# Edits to an Antibody Against an XRE Family Transcriptional Regulator

The target is an XRE family transcriptional regulator from Staphylococcus.

Target sequence: MTQKSARKIFSENLLSLLHQKGIDQKQLAMDLGISPASVTHWIKENKYPRIGKIEEIAEYFNVPMSRLTQDQSKTEINQQDTIAAHFDKDGLTEDEIEEVNKFIEWVKNRDK

Starting antibody, with each chain numbered sequentially from its own first residue: VH: EVQLVESGGGLVQPGGSLRLSCAASEFTFGDSPMSWVRQAPGKGLEWVSVIDDDGSTNYADSVKGRFTISRDSSKNTLYLQMNSLRAEDTAVYYCARSFLPRYFRYWGQGTLVTVSS VL: DIQMTQPPSPLFASVGDRVTITCRASQSISDLLAWYQQKPGKAPKLLIYKASSLASGVPSRFSGSGSETEFTLTISSLQPDDFATYYCQQGLNLPYTFGQGTKVEIK

Predicted complex (target, then binder):
Amino acid sequence: MTQKSARKIFSENLLSLLHQKGIDQKQLAMDLGISPASVTHWIKENKYPRIGKIEEIAEYFNVPMSRLTQDQSKTEINQQDTIAAHFDKDGLTEDEIEEVNKFIEWVKNRDK
Amino acid sequence: EVQLVESGGGLVQPGGSLRLSCAASEFTFGDSPMSWVRQAPGKGLEWVSVIDDDGSTNYADSVKGRFTISRDSSKNTLYLQMNSLRAEDTAVYYCARSFLPRYFRYWGQGTLVTVSS
Amino acid sequence: DIQMTQPPSPLFASVGDRVTITCRASQSISDLLAWYQQKPGKAPKLLIYKASSLASGVPSRFSGSGSETEFTLTISSLQPDDFATYYCQQGLNLPYTFGQGTKVEIK
Repeated sequence: MTQKSARKIFSENLLSLLHQKGIDQKQLAMDLGISPASVTHWIKENKYPRIGKIEEIAEYFNVPMSRLTQDQSKTEINQQDTIAAHFDKDGLTEDEIEEVNKFIEWVKNRDK
Repeated sequence: EVQLVESGGGLVQPGGSLRLSCAASEFTFGDSPMSWVRQAPGKGLEWVSVIDDDGSTNYADSVKGRFTISRDSSKNTLYLQMNSLRAEDTAVYYCARSFLPRYFRYWGQGTLVTVSS
Repeated sequence: DIQMTQPPSPLFASVGDRVTITCRASQSISDLLAWYQQKPGKAPKLLIYKASSLASGVPSRFSGSGSETEFTLTISSLQPDDFATYYCQQGLNLPYTFGQGTKVEIK
């Protein structure tokens, strides 16, 4: 069984959104106010954006974060609204997983 | 929902100093640039300073050499050290988090600095 | 520095009116313009970015248009909550600069 890495999932989702919006990577970089190299690194699966950047990208495209972080090819029968279900962690570094886990715990505890 | 809270404002004599703080929640997008924006009483908005996510800083000409922006990531806090204060520095000071780094998406409630001449 | 000019305040309007606020840049800023709403005693609130993109959570009666040097914020049907001061802001170059504000007041 093969799994897509988190970086591949993000790359595929970002490319899909670029196609839907009709813009290229250069225009995205300009609109996000970042270097084209940063966008290239995400598309080439060399880096994974920090959570705050993912939220900005999601707002830019007017989509939920899960549209960027979750494999869109999977069939979702039980739509769970937990933040943990929005993140595939396969292939992330130890530091990246720690950030994701801290964010998930922060969201869980925000409304207590 | 409060994400940014400024503090440290107050009354100060010309030539004096103050340090403003802006406390952010742990996940108020700590990898985005942070700015200070001020508003003199009854006046419009003026950008003051920014610190980028790589630590680079920029200042409005009116405050260069007198103000220093800094960030302590371990405390999730933005600072503005204001020295050699002048009457024209009297304003409500807002901290703001950048969005697509050129726009200001999240703002604190502001803290009032009064420099009496 | 890029100067941003808004019409003199106040702008008088009634609930239900279509309200148009203009903003002019001293040089081309492409579409790198934001609109903010501010009520007394409150922080500004982002309404529009990139000239015409509606920020998350902002009512659809707000819209933006324009490019280069001429920009417009439109409120299609003014609501009681919309009496406020509106600022435009250029995001092309530091220092980021704001218009002087346009206050929308009840007629």

Both the complexes and the binding outcomes described here are computed from models, not measured in a laboratory.

## Heavy-chain Phe29Tyr + heavy-chain Arg97Pro

What happens when the starting antibody, the first parent sequence, takes Phe29Tyr in the CDR-H1 loop and Arg97Pro in CDR-H3?

Predicted affinity falls, so neither edit is kept. In the parent sequence, heavy-chain Phe29 packs against the target's Gly52 and Glu55, while heavy-chain Arg97 has no lasting contact with the target. The model cannot place the edited antibody reliably, so its new contacts are unknown. One possible reason is that proline, which is unusually rigid, disturbs the CDR-H3 loop, but the pair cannot be separated.

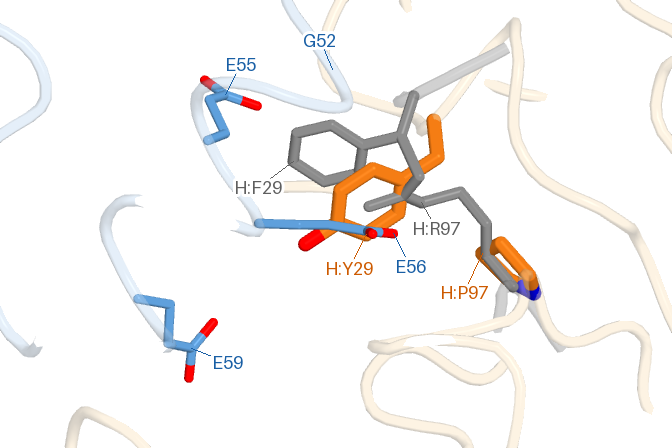
Close-up of heavy-chain Phe29Tyr and Arg97Pro laid onto the earlier pose, with the old side chains gray, the new ones orange and target residues Gly52, Glu55, Glu56 and Glu59 blue. In every panel, a dashed line is a polar contact in that particular model; a bond that most other predictions lack is treated as absent in the text.

## Heavy-chain Asp31Tyr + heavy-chain Pro101Asn

Does the antibody gain or lose from Asp31Tyr in CDR-H1 together with Pro101Asn in CDR-H3?

The predicted effect is strongly positive, and both edits are carried forward. Heavy-chain Asp31 only grazes the target's Arg50, whereas Tyr31 packs on Arg50 and Glu99 and hydrogen-bonds to Glu99. At position 101, packing on the target's Gly33 survives, and the Asn side chain adds a hydrogen bond to that residue's backbone. Heavy-chain Thr28 also comes to rest on Gly52. The likely reason is that both new side chains offer polar groups where the old ones made little use of them, though their shares of the gain are unknown.

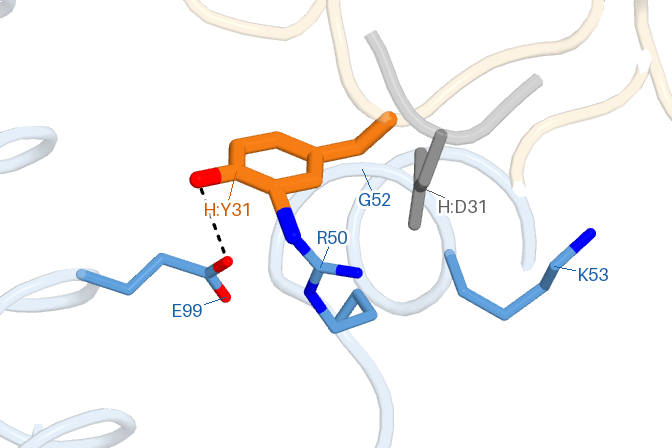
Close-up of heavy-chain Asp31Tyr with target residues Arg50, Gly52, Lys53 and Glu99.

## Heavy-chain Tyr31Gln + heavy-chain Phe99Arg

The parent sequence now carries Tyr31 and Asn101. Can it accept Tyr31Gln in CDR-H1 and Phe99Arg in CDR-H3?

Predicted affinity is far lower, and the parent sequence stays as it is. Heavy-chain Tyr31 contacts the target's Arg50 and Glu99, and heavy-chain Phe99 packs on Glu56 and Glu59. No dependable pose emerges for the edited pair, so the replacement contacts cannot be read. Arginine might be expected to suit two glutamates, yet opposite charge does not rescue this candidate. The loss of two aromatic side chains at once is a plausible cause.

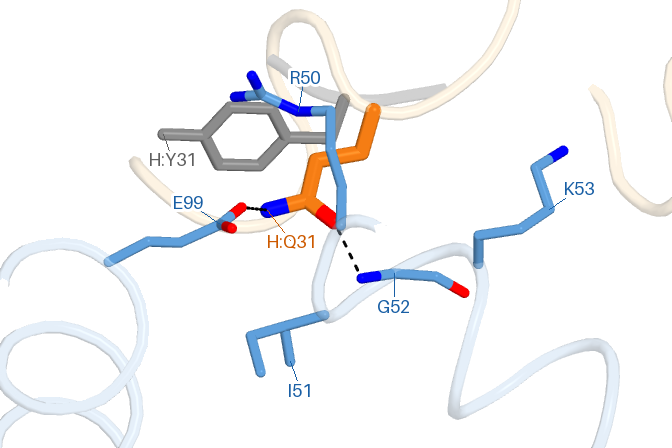
Close-up of heavy-chain Tyr31Gln with target residues Arg50, Ile51, Gly52, Lys53 and Glu99.

## Heavy-chain Leu100Ile + heavy-chain Arg105Tyr

How does CDR-H3 respond to Leu100Ile, a subtle change of shape, alongside Arg105Tyr, which removes a positive charge?

Predicted affinity drops sharply, and the edits are discarded. Heavy-chain Leu100 packs on the target's Leu32, and its backbone hydrogen-bonds to Glu56. Heavy-chain Arg105 forms a salt bridge with Glu59. The edited complex has no trustworthy pose, but tyrosine cannot replace that salt bridge, which probably accounts for part of the fall. How much Ile100 contributes is unclear.

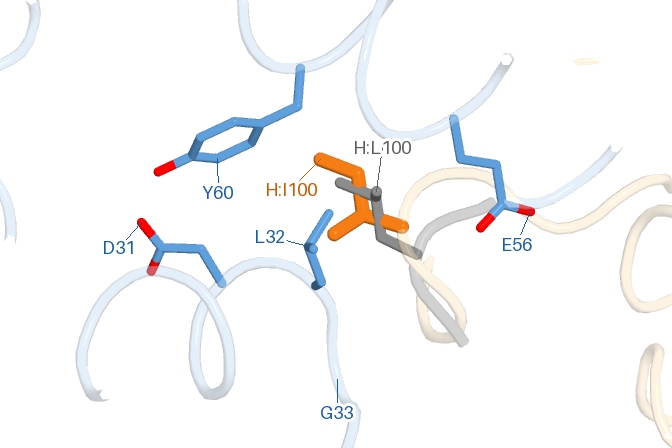
Close-up of heavy-chain Leu100Ile with target residues Asp31, Leu32, Gly33, Glu56 and Tyr60.

## Heavy-chain Tyr31Asp + heavy-chain Arg102Lys

What if the original Asp returns at position 31 of CDR-H1, while Arg102Lys swaps one positive side chain for another in CDR-H3?

Predicted affinity is lower, so the parent sequence is unchanged. Heavy-chain Asp31 now forms a salt bridge with the target's Arg50, but the tyrosine's packing and its hydrogen bond to Glu99 disappear. Heavy-chain Lys102 keeps the hydrogen bond to the backbone of Met30 and adds one to Asp31 of the target. Heavy-chain Phe29 gains packing on Ile51, Phe103 and Trp106, while Phe27 loses Phe103 and Thr28 loses Gly52. Perhaps a negative charge fits poorly with Glu99 nearby; the contacts alone do not settle it.

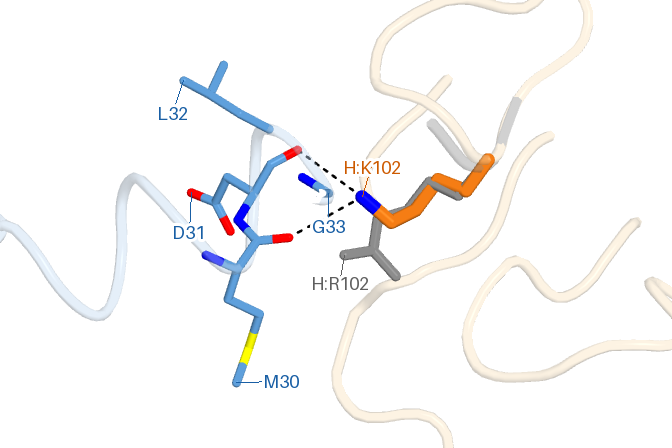
Close-up of heavy-chain Arg102Lys with target residues Met30, Asp31, Leu32 and Gly33.

## Heavy-chain Phe29Ser + heavy-chain Tyr31Asn

Can CDR-H1 give up two aromatic side chains, through Phe29Ser and Tyr31Asn?

Predicted affinity barely changes, and the edits are not adopted. In this parent sequence heavy-chain Phe29 has no lasting contact with the target, and neither does Ser29. Heavy-chain Asn31 gives up Glu99 but still packs on the target's Arg50 and hydrogen-bonds to it. Light-chain Ser56 also gains packing on Glu59. Asparagine is polar and uncharged, which may be why it serves here about as well as tyrosine.

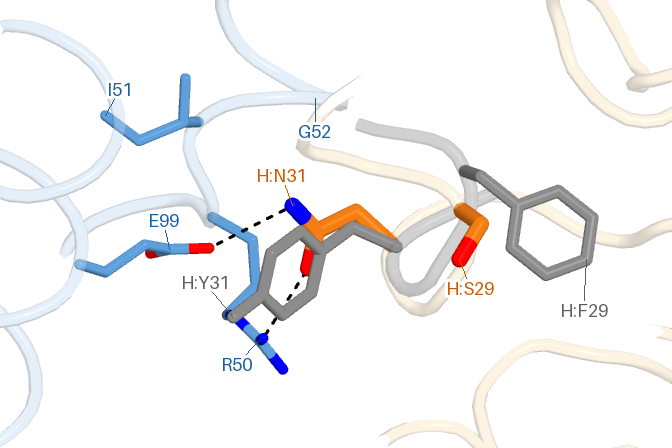
Close-up of heavy-chain Phe29Ser and Tyr31Asn with target residues Arg50, Ile51, Gly52 and Glu99.

## Heavy-chain Phe99His + light-chain Lys50His

What does histidine do when it enters both chains, as Phe99His in CDR-H3 and Lys50His in the light chain's CDR-L2?

The predicted effect is strongly negative, and neither histidine is retained. Heavy-chain Phe99 packs on the target's Glu56 and Glu59, but His99 only brushes them. Light-chain Lys50 both packs on the target's Asp31 and forms a salt bridge with it; His50 keeps only the packing. Histidine is less greasy than phenylalanine and less reliably charged than lysine, so each edit plausibly costs something.

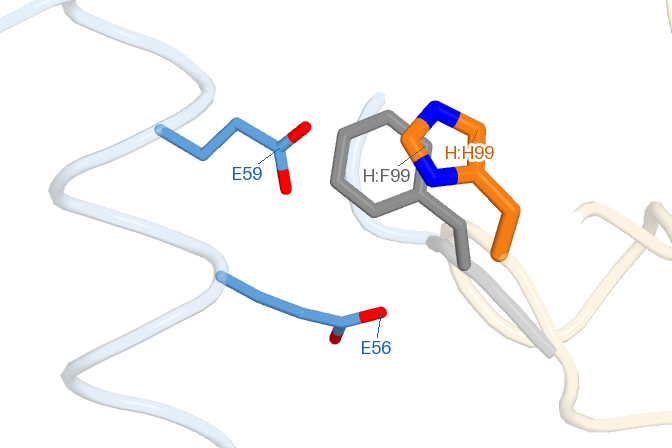
Close-up of heavy-chain Phe99His with target residues Glu56 and Glu59.

## Heavy-chain Phe27Leu + heavy-chain Leu100Tyr

Is it worthwhile to trim CDR-H1 with Phe27Leu while enlarging CDR-H3 with Leu100Tyr?

Predicted affinity rises, and both edits join the parent sequence. Heavy-chain Leu27 keeps packing on the target's Lys102 but loses Phe103 and Trp106. Heavy-chain Tyr100 retains Leu32 and the backbone hydrogen bond to Glu56, then adds packing on Glu56 and Tyr60 and side-chain hydrogen bonds to the backbone of both. Elsewhere, Asn101 gains a hydrogen bond to Lys53 and Tyr31 reaches Phe103, while Thr28 leaves Gly52 and Tyr31 leaves Arg50. The larger, partly polar Tyr100 is the likelier source of the gain, although no candidate tests it alone.

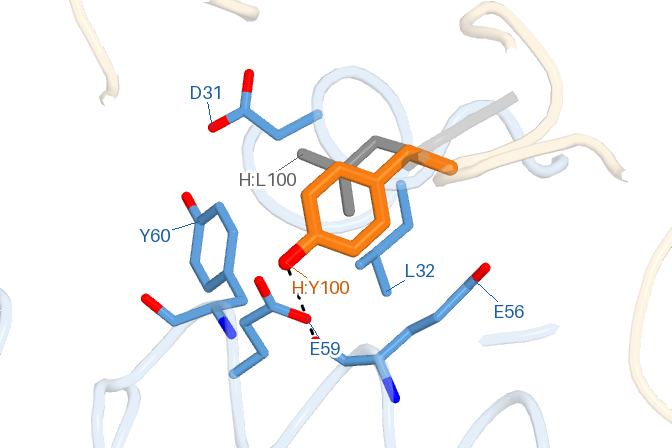
Close-up of heavy-chain Leu100Tyr with target residues Asp31, Leu32, Glu56, Glu59 and Tyr60.

## Heavy-chain Leu27Gly + heavy-chain Arg102Tyr

With Leu27 and Tyr100 now in place, how does the antibody handle Leu27Gly in CDR-H1 and Arg102Tyr in CDR-H3?

Predicted affinity falls steeply, and the parent sequence holds. Heavy-chain Leu27 packs on the target's Lys102, and heavy-chain Arg102 hydrogen-bonds to the backbone of Met30. The model offers no reliable placement for the edited version. Glycine has no side chain to pack with and tyrosine lacks arginine's charge, so either edit could be responsible.

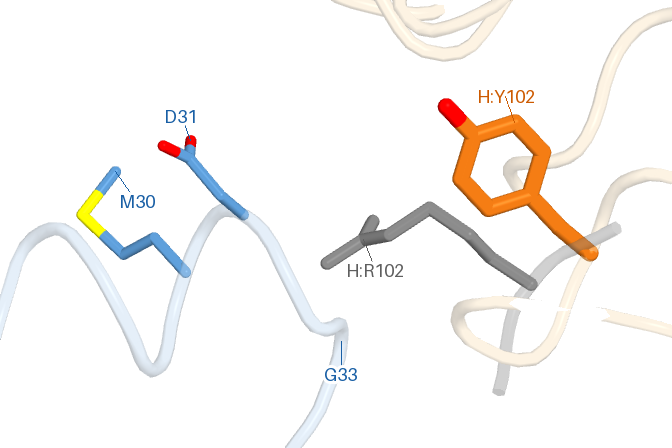
Close-up of heavy-chain Arg102Tyr with target residues Met30, Asp31 and Gly33.

## Heavy-chain Arg102Asn + light-chain Ser56Asp

Would a shorter polar side chain do at position 102 of CDR-H3, paired with a new negative charge from Ser56Asp in CDR-L2?

Predicted affinity is lower, and both edits are dropped. Heavy-chain Asn102 makes only faint contact with the target's Met30 to Gly33 stretch, without arginine's hydrogen bond. Light-chain Asp56 sits near Glu59, where like charges repel. Tyr100 loses its side-chain hydrogen bonds to the backbone of Glu56 and Tyr60, and Gly30 loses its backbone bond to Arg50. New hydrogen bonds from Tyr31 to the backbone of Phe103, and between the backbones of Asn101 and Leu32, do not appear to compensate.

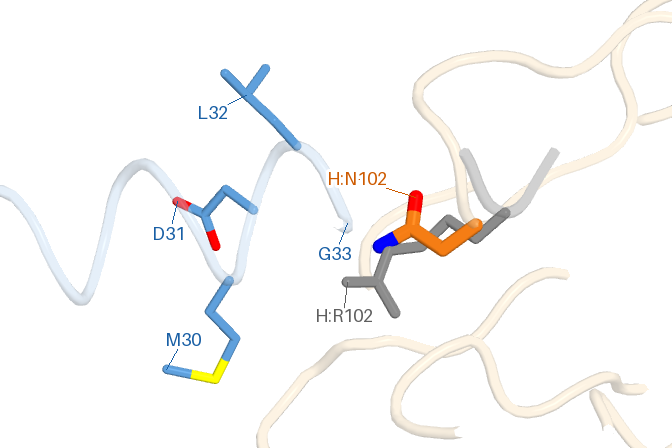
Close-up of heavy-chain Arg102Asn with target residues Met30, Asp31, Leu32 and Gly33.

## Light-chain Leu32Val + light-chain Ser56Arg

What if position 56 of CDR-L2 receives a positive charge instead, with Leu32Val in CDR-L1?

Predicted affinity stays about level, so the parent sequence remains. Light-chain Arg56 packs on the target's Glu59 and forms a salt bridge with it, where Ser56 had no lasting contact. Light-chain Val32 loses only a faint touch on Met30. Heavy-chain Phe29 gains Phe103 and Trp106, while Tyr31 gives up Glu99 and Phe103. The contacts do not fully explain why a new salt bridge brings no clear benefit.

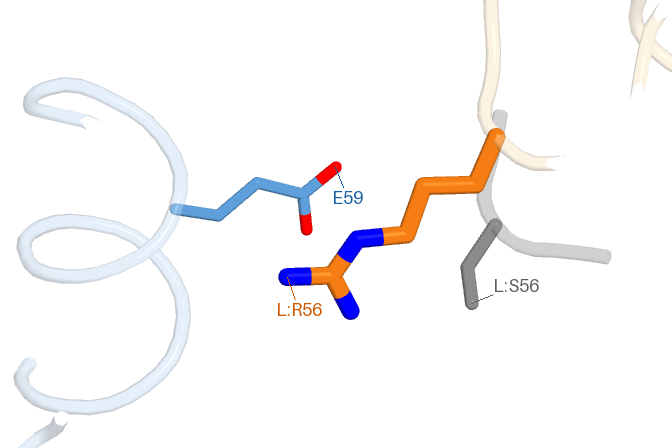
Close-up of light-chain Ser56Arg with target residue Glu59.

## Heavy-chain Tyr31Phe + light-chain Tyr49Trp

Does position 31 of CDR-H1 need tyrosine's hydroxyl, or will Phe31 do, with Tyr49Trp added in the light-chain framework?

The predicted effect is heavily negative, and neither edit is carried forward. Heavy-chain Tyr31 packs on the target's Ile51, Gly52, Glu99 and Phe103 and hydrogen-bonds to the backbone of Glu99. Phe31 keeps only the packing on Glu99 and Phe103. Light-chain Trp49 gains packing on Tyr60, while heavy-chain Asn101 loses Lys53. Phenylalanine cannot make tyrosine's side-chain hydrogen bond, which may matter here, but the bulkier Trp49 could also be at fault.

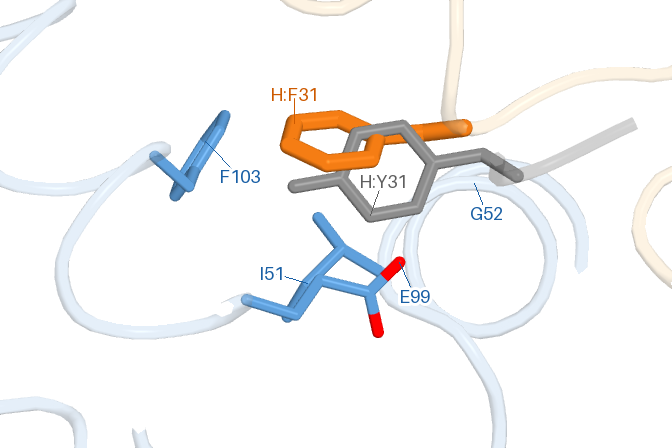
Close-up of heavy-chain Tyr31Phe with target residues Ile51, Gly52, Glu99 and Phe103.

## Heavy-chain Leu27Gln + heavy-chain Tyr100Val

Can a small greasy side chain stand in for Tyr100 in CDR-H3, while Leu27Gln makes CDR-H1 more polar?

Predicted affinity is much lower, and the edits are rejected. Heavy-chain Val100 still packs on the target's Leu32 and Glu56 and keeps the backbone hydrogen bond to Glu56. It loses Tyr60 and both side-chain hydrogen bonds, which valine cannot form. Gln27 has no lasting contact, the whole pose shifts, and contacts from Gly30 to Arg50 and from Tyr31 to Ile51 and Glu99 vanish.

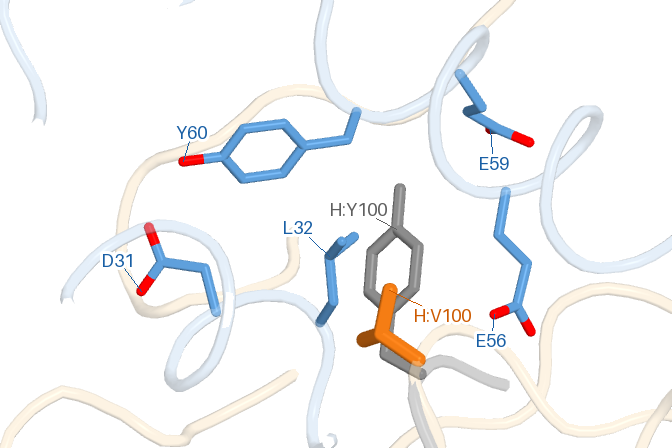
Close-up of heavy-chain Tyr100Val with target residues Asp31, Leu32, Glu56, Glu59 and Tyr60.

## Heavy-chain Leu27Gln + heavy-chain Arg102Met

Gln27 appears again, this time beside Arg102Met in CDR-H3. Is a long but uncharged side chain enough at position 102?

Predicted affinity falls, and the parent sequence survives intact. Heavy-chain Met102 merely skims the target from Met30 to Gly33 and, being nonpolar, cannot replace arginine's hydrogen bond. Heavy-chain Gln27 gives up Lys102 for a light touch on Trp106. Glu26 exchanges packing on Trp106 for a backbone hydrogen bond to it, and Tyr31 loses Glu99.

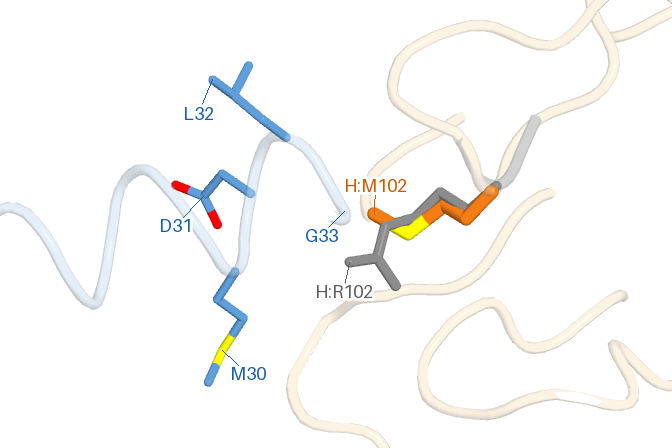
Close-up of heavy-chain Arg102Met with target residues Met30, Asp31, Leu32 and Gly33.

## Heavy-chain Ser32Tyr + heavy-chain Ser98Leu

What do two larger side chains bring, Ser32Tyr in CDR-H1 and Ser98Leu in CDR-H3?

Predicted affinity is higher, and both edits are kept. Heavy-chain Ser32 scarcely meets the target's Glu56, but Tyr32 packs on Gly52 and hydrogen-bonds to Glu55. Leu98 touches Glu56 as faintly as Ser98 did. Arg102 adds a hydrogen bond to the backbone of Asp31, while Tyr31 loses Phe103 and Asn101 loses Lys53. Tyr32's larger aromatic and polar surface is the more visible explanation, though Leu98 could help indirectly.

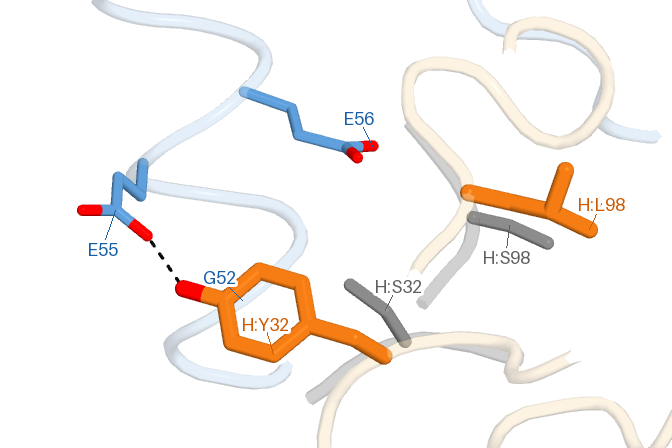
Close-up of heavy-chain Ser32Tyr and Ser98Leu with target residues Gly52, Glu55 and Glu56.

## The design that results

The best design carries heavy-chain Phe27Leu + Asp31Tyr + Ser32Tyr + Ser98Leu + Leu100Tyr + Pro101Asn, with the light chain unchanged. Its predicted affinity is far higher than that of the starting antibody.

Final antibody: VH: EVQLVESGGGLVQPGGSLRLSCAASELTFGYYPMSWVRQAPGKGLEWVSVIDDDGSTNYADSVKGRFTISRDSSKNTLYLQMNSLRAEDTAVYYCARLFYNRYFRYWGQGTLVTVSS VL: DIQMTQPPSPLFASVGDRVTITCRASQSISDLLAWYQQKPGKAPKLLIYKASSLASGVPSRFSGSGSETEFTLTISSLQPDDFATYYCQQGLNLPYTFGQGTKVEIK

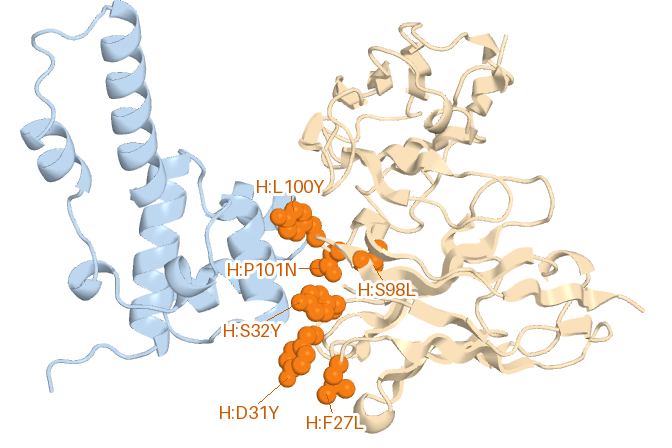
The whole final complex, with the target pale blue, the binder pale orange and the side chains that differ from the start shown as orange spheres.

## What this target wants from a binder

The predictions favor a CDR-H3 that does most of the work. Heavy-chain position 100 suits tyrosine, which packs on the target's Leu32, Glu56 and Tyr60 and hydrogen-bonds as well; the candidates with Ile or Val there do badly. Position 99 favors phenylalanine against Glu56 and Glu59, and position 101 accepts asparagine beside Gly33.

Positive charge matters at particular places. Heavy-chain Arg105 pairs with Glu59, and light-chain Lys50 pairs with the target's Asp31. Heavy-chain Arg102 reaches the backbone of Met30 and Asp31, and every candidate that replaces it, even with lysine, is predicted to bind less well.

In CDR-H1, tyrosine at position 32 suits Gly52 and Glu55. Position 31 favors tyrosine and seems to tolerate asparagine, while Asp, Gln and Phe appear only in weaker candidates. At position 27, leucine is acceptable, but Gly and Gln accompany losses.

The predictions advise against adding negative charge near Glu59 or removing the positive charges that face the target's acids. Extra positive charge is no guarantee either, since light-chain Arg56 gains a salt bridge without a clear benefit. Because the edits come in pairs, these single-position preferences remain inferences.